Researcher: The target's only proline sits at the start of a helix, between an aspartate and an arginine. The protein is a 50S ribosomal protein L7ae-like protein from Paenibacillaceae, and every mutation is in a 94-residue minibinder.

Target: MTTNDYGLQAGNVKIGTKQTIKTVEQGDAAEVFVAQDADPRTVARVIQLCEQLGVKLTYVDTMRNLGKACGIEVGAAMAAIIRE

Starting binder: SEDEQLLYGLLNIPPGLMKSIKYVRKWIREVREIARKSRKGLRIFIRMARRRLRRLRKDRSKEYKEAKRFARKELRKAIREMRRELRRRRRRSQ

Backbone model:
């Protein structure tokens, strides 16, 4: 697995539903990643927000792979890269 | 409202994420549940489900054919159901 293929590195990413939504709402998200196997209800809000606010969405095939890309031992439904 | 925002979000999940019948079944169940909470929810569902059905019909990829076929079938069924429910509620309010 190419854990850095998505540019997700410790220190420049917010992981999880609440943190990702907050980052997008504040205008701080450069890009949002959503796992394709995540529960529809879990990801619906962030998808709507990104579409409304023009934030780049990238889909990762599984929560496991997104978690690995973020450097955590558990799966992640979503994450955001923080704008500089 | 919060329910309306959730409904919009669910109906904007890209069709390409619907790779399995299990996912589609879960997704359609949740959309139906939320839409039925109000007349406005029913109208939002009908409009956006028709848009999504058009998108699925334009998808020429052979990938995930069973899940896509199931999604089209379930959306058609749900549109008919929601239209009937909307008409029923209008008669009761008159």
């Amino acid at each position: 697995m190419t854990t850095n293929d998505y540019g997700l590195q410790a220190g420049n990413v917010k992981i999880g539903t609440k943190q990702t939504i907050k980052t997008v709402e504040q205008g701080d998200a450069a890009e949002v990643f959503v796992a394709q196997d995540a529960d529809p209800r879990t990801v619906a809000r962030v998808i709507q927000l990104c579409e409304q606010l023009g934030v780049k969405l990238t889909y990762v095939d599984t929560m496991r792979n997104l978690g690995k890309a973020c450097g955590i031992e558990v799966g992640a439904a979503m994450a955001a890269i923080i704008r500089e | 409202s919060e329910d309306e925002q959730l409904l919009y979000g669910l109906l904007n999940i890209p069709p390409g994420l619907m790779k399995s019948i299990k996912y589609v079944r879960k997704w359609i169940r949740e959309v139906r549940e939320i839409a039925r909470k109000s007349r406005k929810g029913l109208r939002i569902f009908i409009r956006m489900a028709r848009r999504r059905l058009r998108r699925l019909r334009k998808d020429r990829s052979k990938e995930y054919k069973e899940a896509k076929r199931f999604a089209r079938k379930e959306l058609r069924k749900a549109i008919r159901e929601m239209r009937r429910e909307l008409r029923r509620r209008r008669r009761r309010s008159q």

What happens with L6M in helix 1 and Y23V in helix 2?

Modeller: Every structure and outcome here comes from a model's prediction of the interface, with nothing measured in a lab. This mutant is predicted to bind worse. Neither it nor the starting design has a reliable placement on the target, so contacts cannot say why. The starting design remains the current lead.

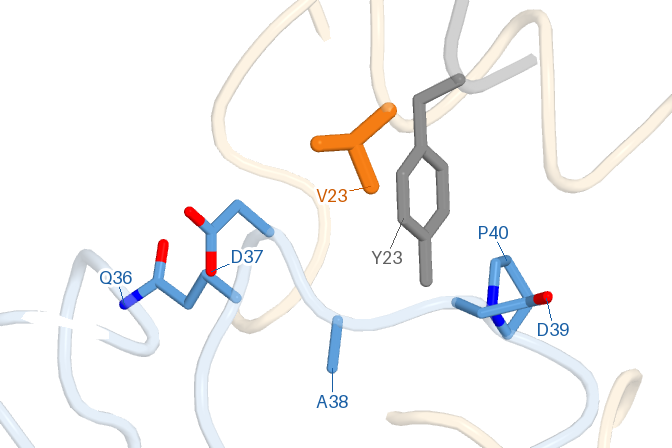
Y23V near target Q36 through P40, with the old side chain gray, the new one orange and target residues blue. In every panel, a dashed line is a polar contact in that particular model; the text counts only contacts that most of the models share.

Researcher: And G16D in the loop with E30Y in helix 2?

Modeller: The modelled interface improves greatly, and this becomes the current lead. The binder now has a defined position, with Y30 hydrogen bonding to target D39 and lying against D39, P40 and R41. Binder D16 makes no lasting contact. That points to the tyrosine, whose ring can cover a proline and whose hydroxyl suits an aspartate, though the two mutations come together.

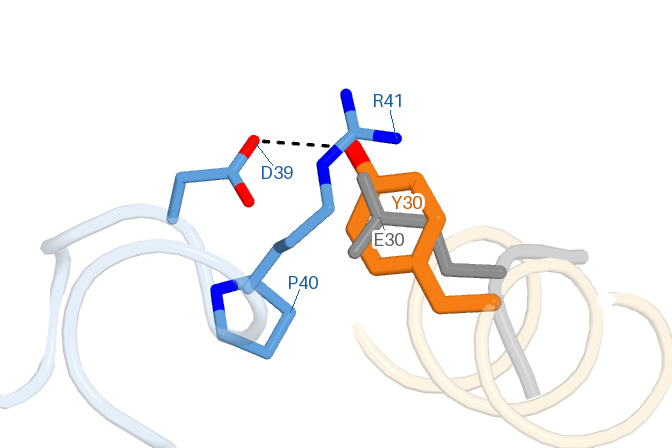
E30Y beside target D39, P40 and R41.

Researcher: What does Y23E do alone?

Modeller: It is expected to hurt badly. Binder Y23 rests against target P40, and with glutamate there the binder's position becomes uncertain. A charged side chain is probably a poor substitute for an aromatic face against proline.

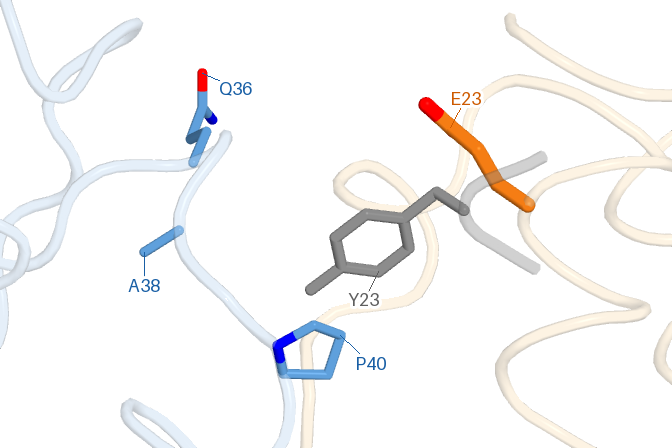
Y23E near target Q36, A38 and P40.

Researcher: How about G9W in helix 1 with Y23T?

Modeller: Predicted binding is far worse, with no dependable docking. Binder G9 grazes target A44, I47 and Q48, so tryptophan may not fit, while threonine removes the ring from target P40. Either could be responsible.

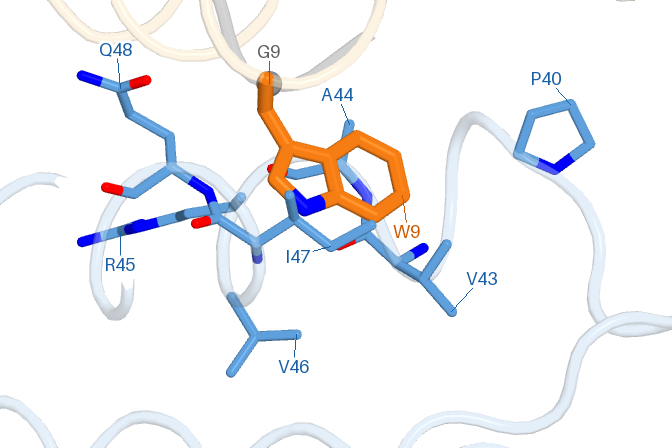
G9W overlaid on the earlier design's pose, near target A44, I47 and Q48.

Researcher: And L6D by itself?

Modeller: The modelled interface deteriorates. Binder L6 brushes target R41, A44 and R45, while aspartate brushes only A44 and R45 and forms no salt bridge. Such faint contacts do little to explain the loss.

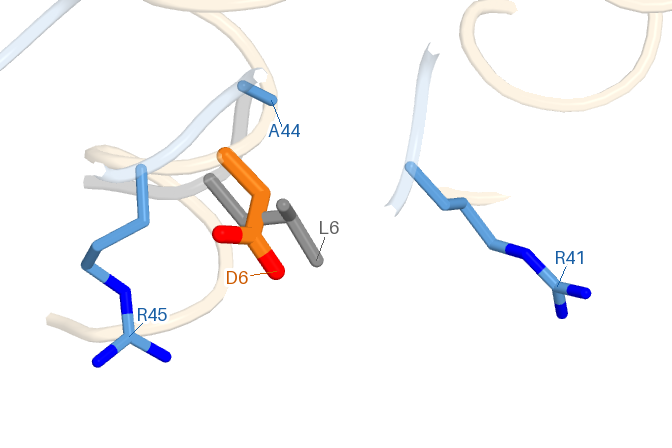
L6D beside target R41, A44 and R45.

Researcher: What about Q5I, N12Y, W27Y and Y30E together?

Modeller: That mutant is predicted to bind much worse and cannot be placed reliably. In the current lead's helix 1, Q5 skims target Q48 and N12 hydrogen bonds to it, while W27 in helix 2 leans on target P40. Giving up Y30's hold on target D39, P40 and R41 is a plausible cause, but the other mutations may contribute.

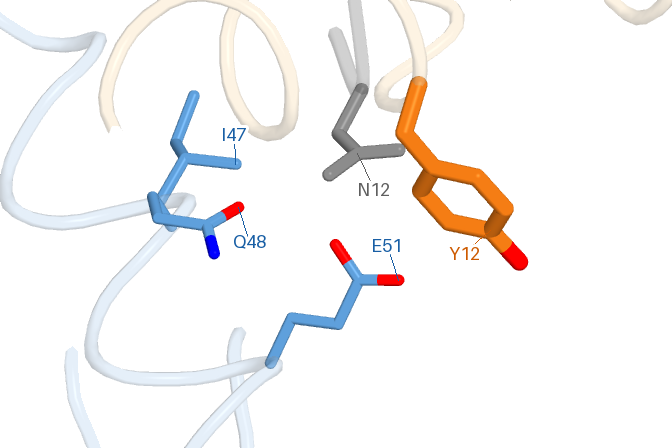
N12Y overlaid on the earlier design's pose, near target I47, Q48 and E51.

Researcher: How does L10F in helix 1 fare?

Modeller: The modelled interface deteriorates sharply. Binder L10 nestles against target P40 and A44, and the mutant has no clear docking position. The larger, rigid ring probably fits this spot less well than leucine.

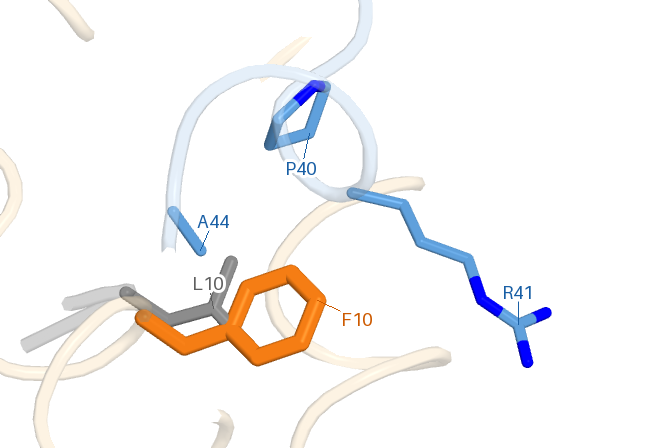
L10F beside target P40, R41 and A44.

Researcher: And G9S with P14S?

Modeller: The pair is expected to hurt severely, leaving the placement unresolved. Serine adds a side chain where binder G9 lies close to the target helix, and the loop loses P14, which rests on target Y59. Crowding or a looser loop could each matter.

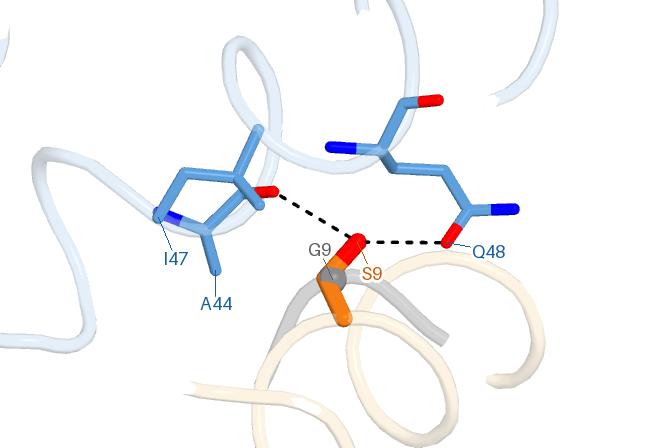
G9S near target A44, I47 and Q48.

Researcher: What about L17F in the loop?

Modeller: It is predicted to bind far better and becomes the current lead. Leucine contacts target Q36 and Y59, and phenylalanine keeps both while also reaching target V34. Its broad ring seems to cover this largely nonpolar patch more fully.

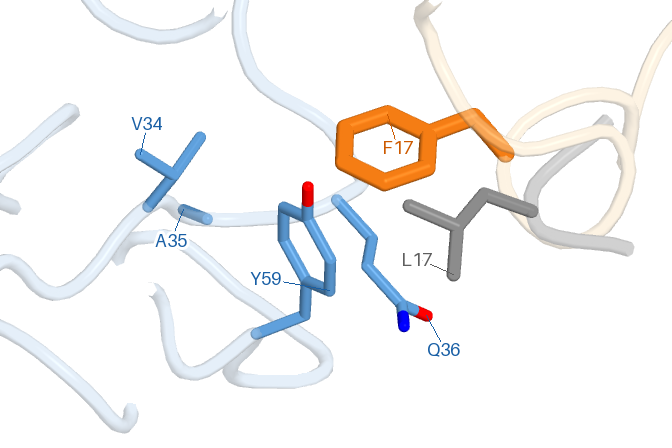
L17F with target V34, A35, Q36 and Y59.

Researcher: Then G9F with Y30H?

Modeller: Predicted binding falls steeply, and no trustworthy pose emerges. Phenylalanine may crowd the target helix that binder G9 grazes, and histidine may not reproduce Y30's contacts with target D39, P40 and R41. Their effects cannot be separated.

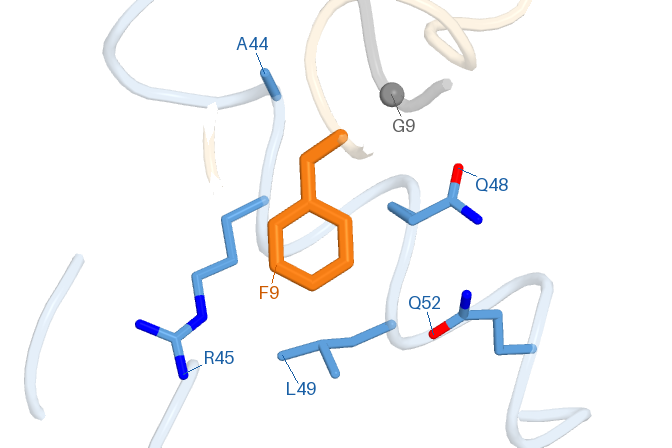
G9F near target A44, R45, Q48, L49 and Q52.

Researcher: What do L6D, N12R, P15L and R88E do together?

Modeller: They are expected to help, and all four enter the current lead. Binder D6 now forms a salt bridge with target R45, which leucine only brushed. Binder R12 keeps asparagine's hydrogen bond to target Q48 and extends to E51. Binder positions 15, in the loop, and 88, in helix 4, have no stable contact before or after. Matching charges may explain the gain, but L6D alone was unfavorable earlier, so any benefit from it appears to depend on context.

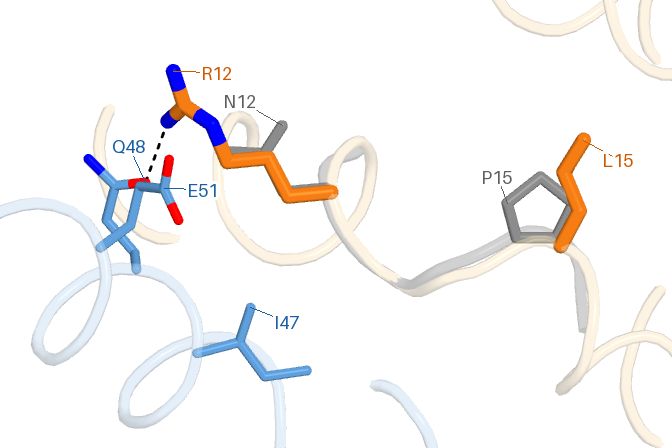
N12R and P15L, with target I47, Q48 and E51.

Researcher: And L10I, I13L, F17A and Y30Q?

Modeller: This mutant is predicted to bind much worse, without a settled position. Binder L10, I13 and Y30 all touch target P40, and F17 covers target V34, Q36 and Y59. Both patches change at once, so no single mutation takes the blame.

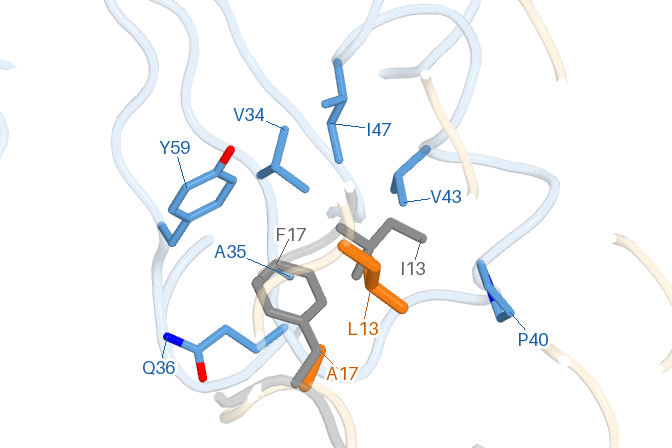
F17A and I13L overlaid on the earlier design's pose, near target V34, Q36, P40 and Y59.

Researcher: How about Q5N, D6Y, Y8H and L10F, all in helix 1?

Modeller: The modelled interface deteriorates greatly, although the binder still docks. Its N5 lacks glutamine's hydrogen bonds to target Q48 and Q52, Y6 touches target R45 without the salt bridge, and H8 only skims target Q48, where tyrosine sat closely. Binder R12 trades its hydrogen bond to target Q48 for a salt bridge with E51. Binder F10 adds contact with target R41, yet L10F alone was very unfavorable, so it may share responsibility with the lost polar bonds.

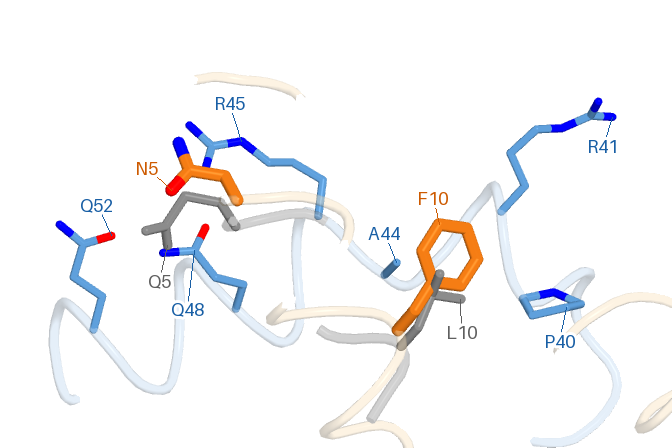
L10F and Q5N, with target P40, R41, A44, R45, Q48 and Q52.

Researcher: What about I13L alone, in the loop?

Modeller: It is expected to hurt. Both side chains contact target P40, but their neighbors shift: binder F17 exchanges target V34 for A35, and binder Y23 gains a hydrogen bond to the backbone of target A38. These contacts offer no clear explanation, though isoleucine's branching may shape the loop better.

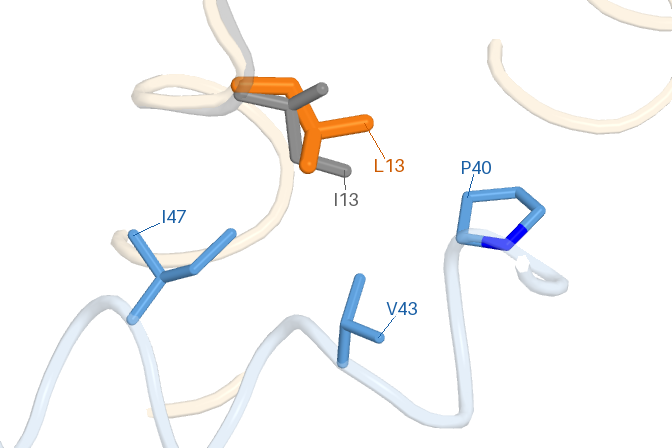
I13L beside target P40, V43 and I47.

Researcher: And Q5T with Y8K?

Modeller: The modelled interface improves, making this the current lead. Binder T5 gives up glutamine's hydrogen bonds to target Q48 and Q52 but fits against R45, Q48 and L49. Binder K8 lies along target Q48 as tyrosine did, and F17 adds target A35. Snugger packing may outweigh the lost bonds, although neither mutation is isolated.

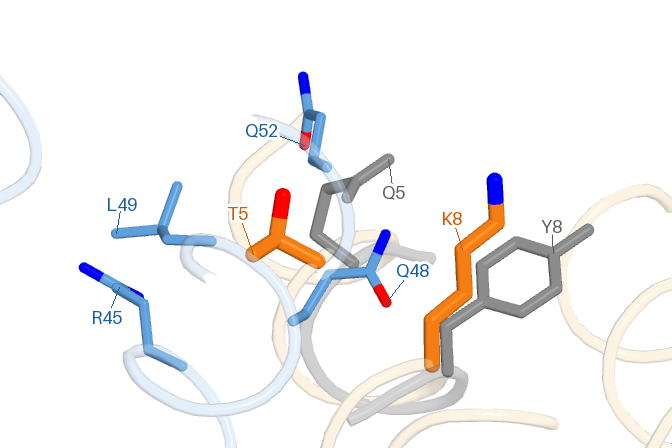
Q5T and Y8K near target R45, Q48, L49 and Q52.

Researcher: What happens with D6W and Y30F?

Modeller: Binding is predicted to be far worse. Tryptophan loses the salt bridge to target R45 and merely grazes R41 and A44. Phenylalanine still covers target P40 and R41 but, lacking the hydroxyl, loses D39 and its hydrogen bond. Binder E2 also loses packing against target R45, and T5 against target L49. The missing polar interactions are a likely cause, in unknown proportions.

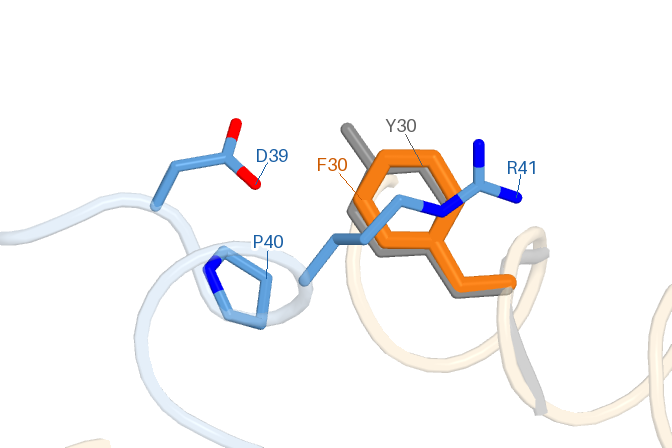
Y30F beside target D39, P40 and R41.

Researcher: How about K8Y, R12Y, F17I and Y30E?

Modeller: Together they are expected to hurt greatly, and the docking becomes uncertain. They replace the binder residues that meet target Q48 and E51, the patch around Y59, and D39 through R41. Glutamate near target D39 may add repulsion, but its share is unknown.

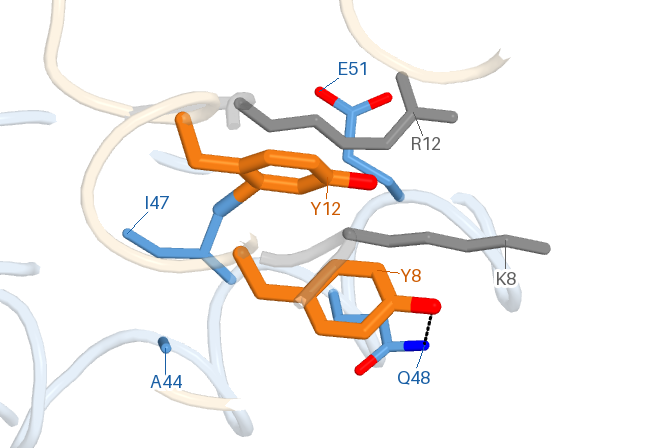
R12Y and K8Y near target A44, I47, Q48 and E51.

Researcher: And R12S with W27I?

Modeller: The modelled interface deteriorates markedly. Serine only brushes target I47, Q48 and E51, losing arginine's hydrogen bond to Q48 and salt bridge with E51. Isoleucine still touches target P40, though it probably covers less than tryptophan, and binder T5 loses target L49. Both mutations may contribute.

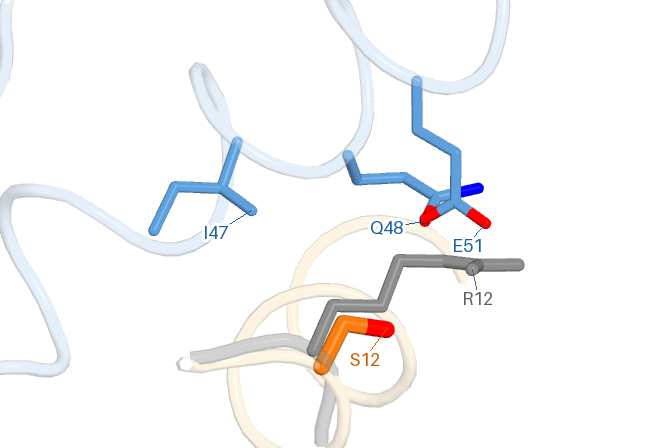
R12S near target I47, Q48 and E51.

Researcher: Which design is best overall?

Modeller: The current lead, carrying Q5T, L6D, Y8K, N12R, P15L, G16D, L17F, E30Y and R88E. It is predicted to bind far better than the start, with a confidently modelled interface.

Final binder: SEDETDLKGLLRIPLDFMKSIKYVRKWIRYVREIARKSRKGLRIFIRMARRRLRRLRKDRSKEYKEAKRFARKELRKAIREMRRELRERRRRSQ

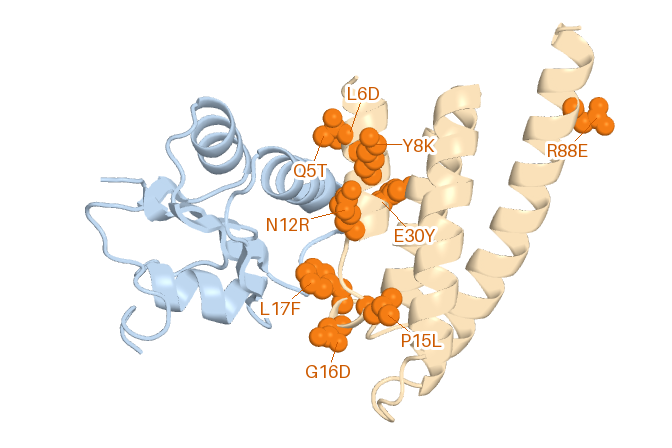
The final complex, with the target pale blue, the binder pale orange and side chains that differ from the start as orange spheres.

Researcher: So what does this target want from a binder?

Modeller: The predictions favor surrounding target P40 with aliphatic and aromatic side chains: binder L10, I13, Y23, W27 and Y30. Tyrosine at 30 also hydrogen bonds to target D39, which pairs with binder K26. In the binder's loop, they favor phenylalanine at 17 over target V34, A35, Q36 and Y59, with binder P14 alongside.

Along the target helix, the favored design matches charges, with binder E2 and D6 facing target R45, and binder R12 reaching target Q48 and E51. Binder T5 and K8 flank target Q48. Support for these choices comes from modelled contacts and combined mutations, so it is less direct.

The clearest things to avoid are glutamate at binder position 23, phenylalanine at 10 and even leucine at 13. Replacing binder G9 or Y30 also looks risky, though those losses always come with other mutations. Extra bulk is predicted to help where the surface suits it, since the same leucine-to-phenylalanine swap is strongly favored at 17 and strongly disfavored at 10.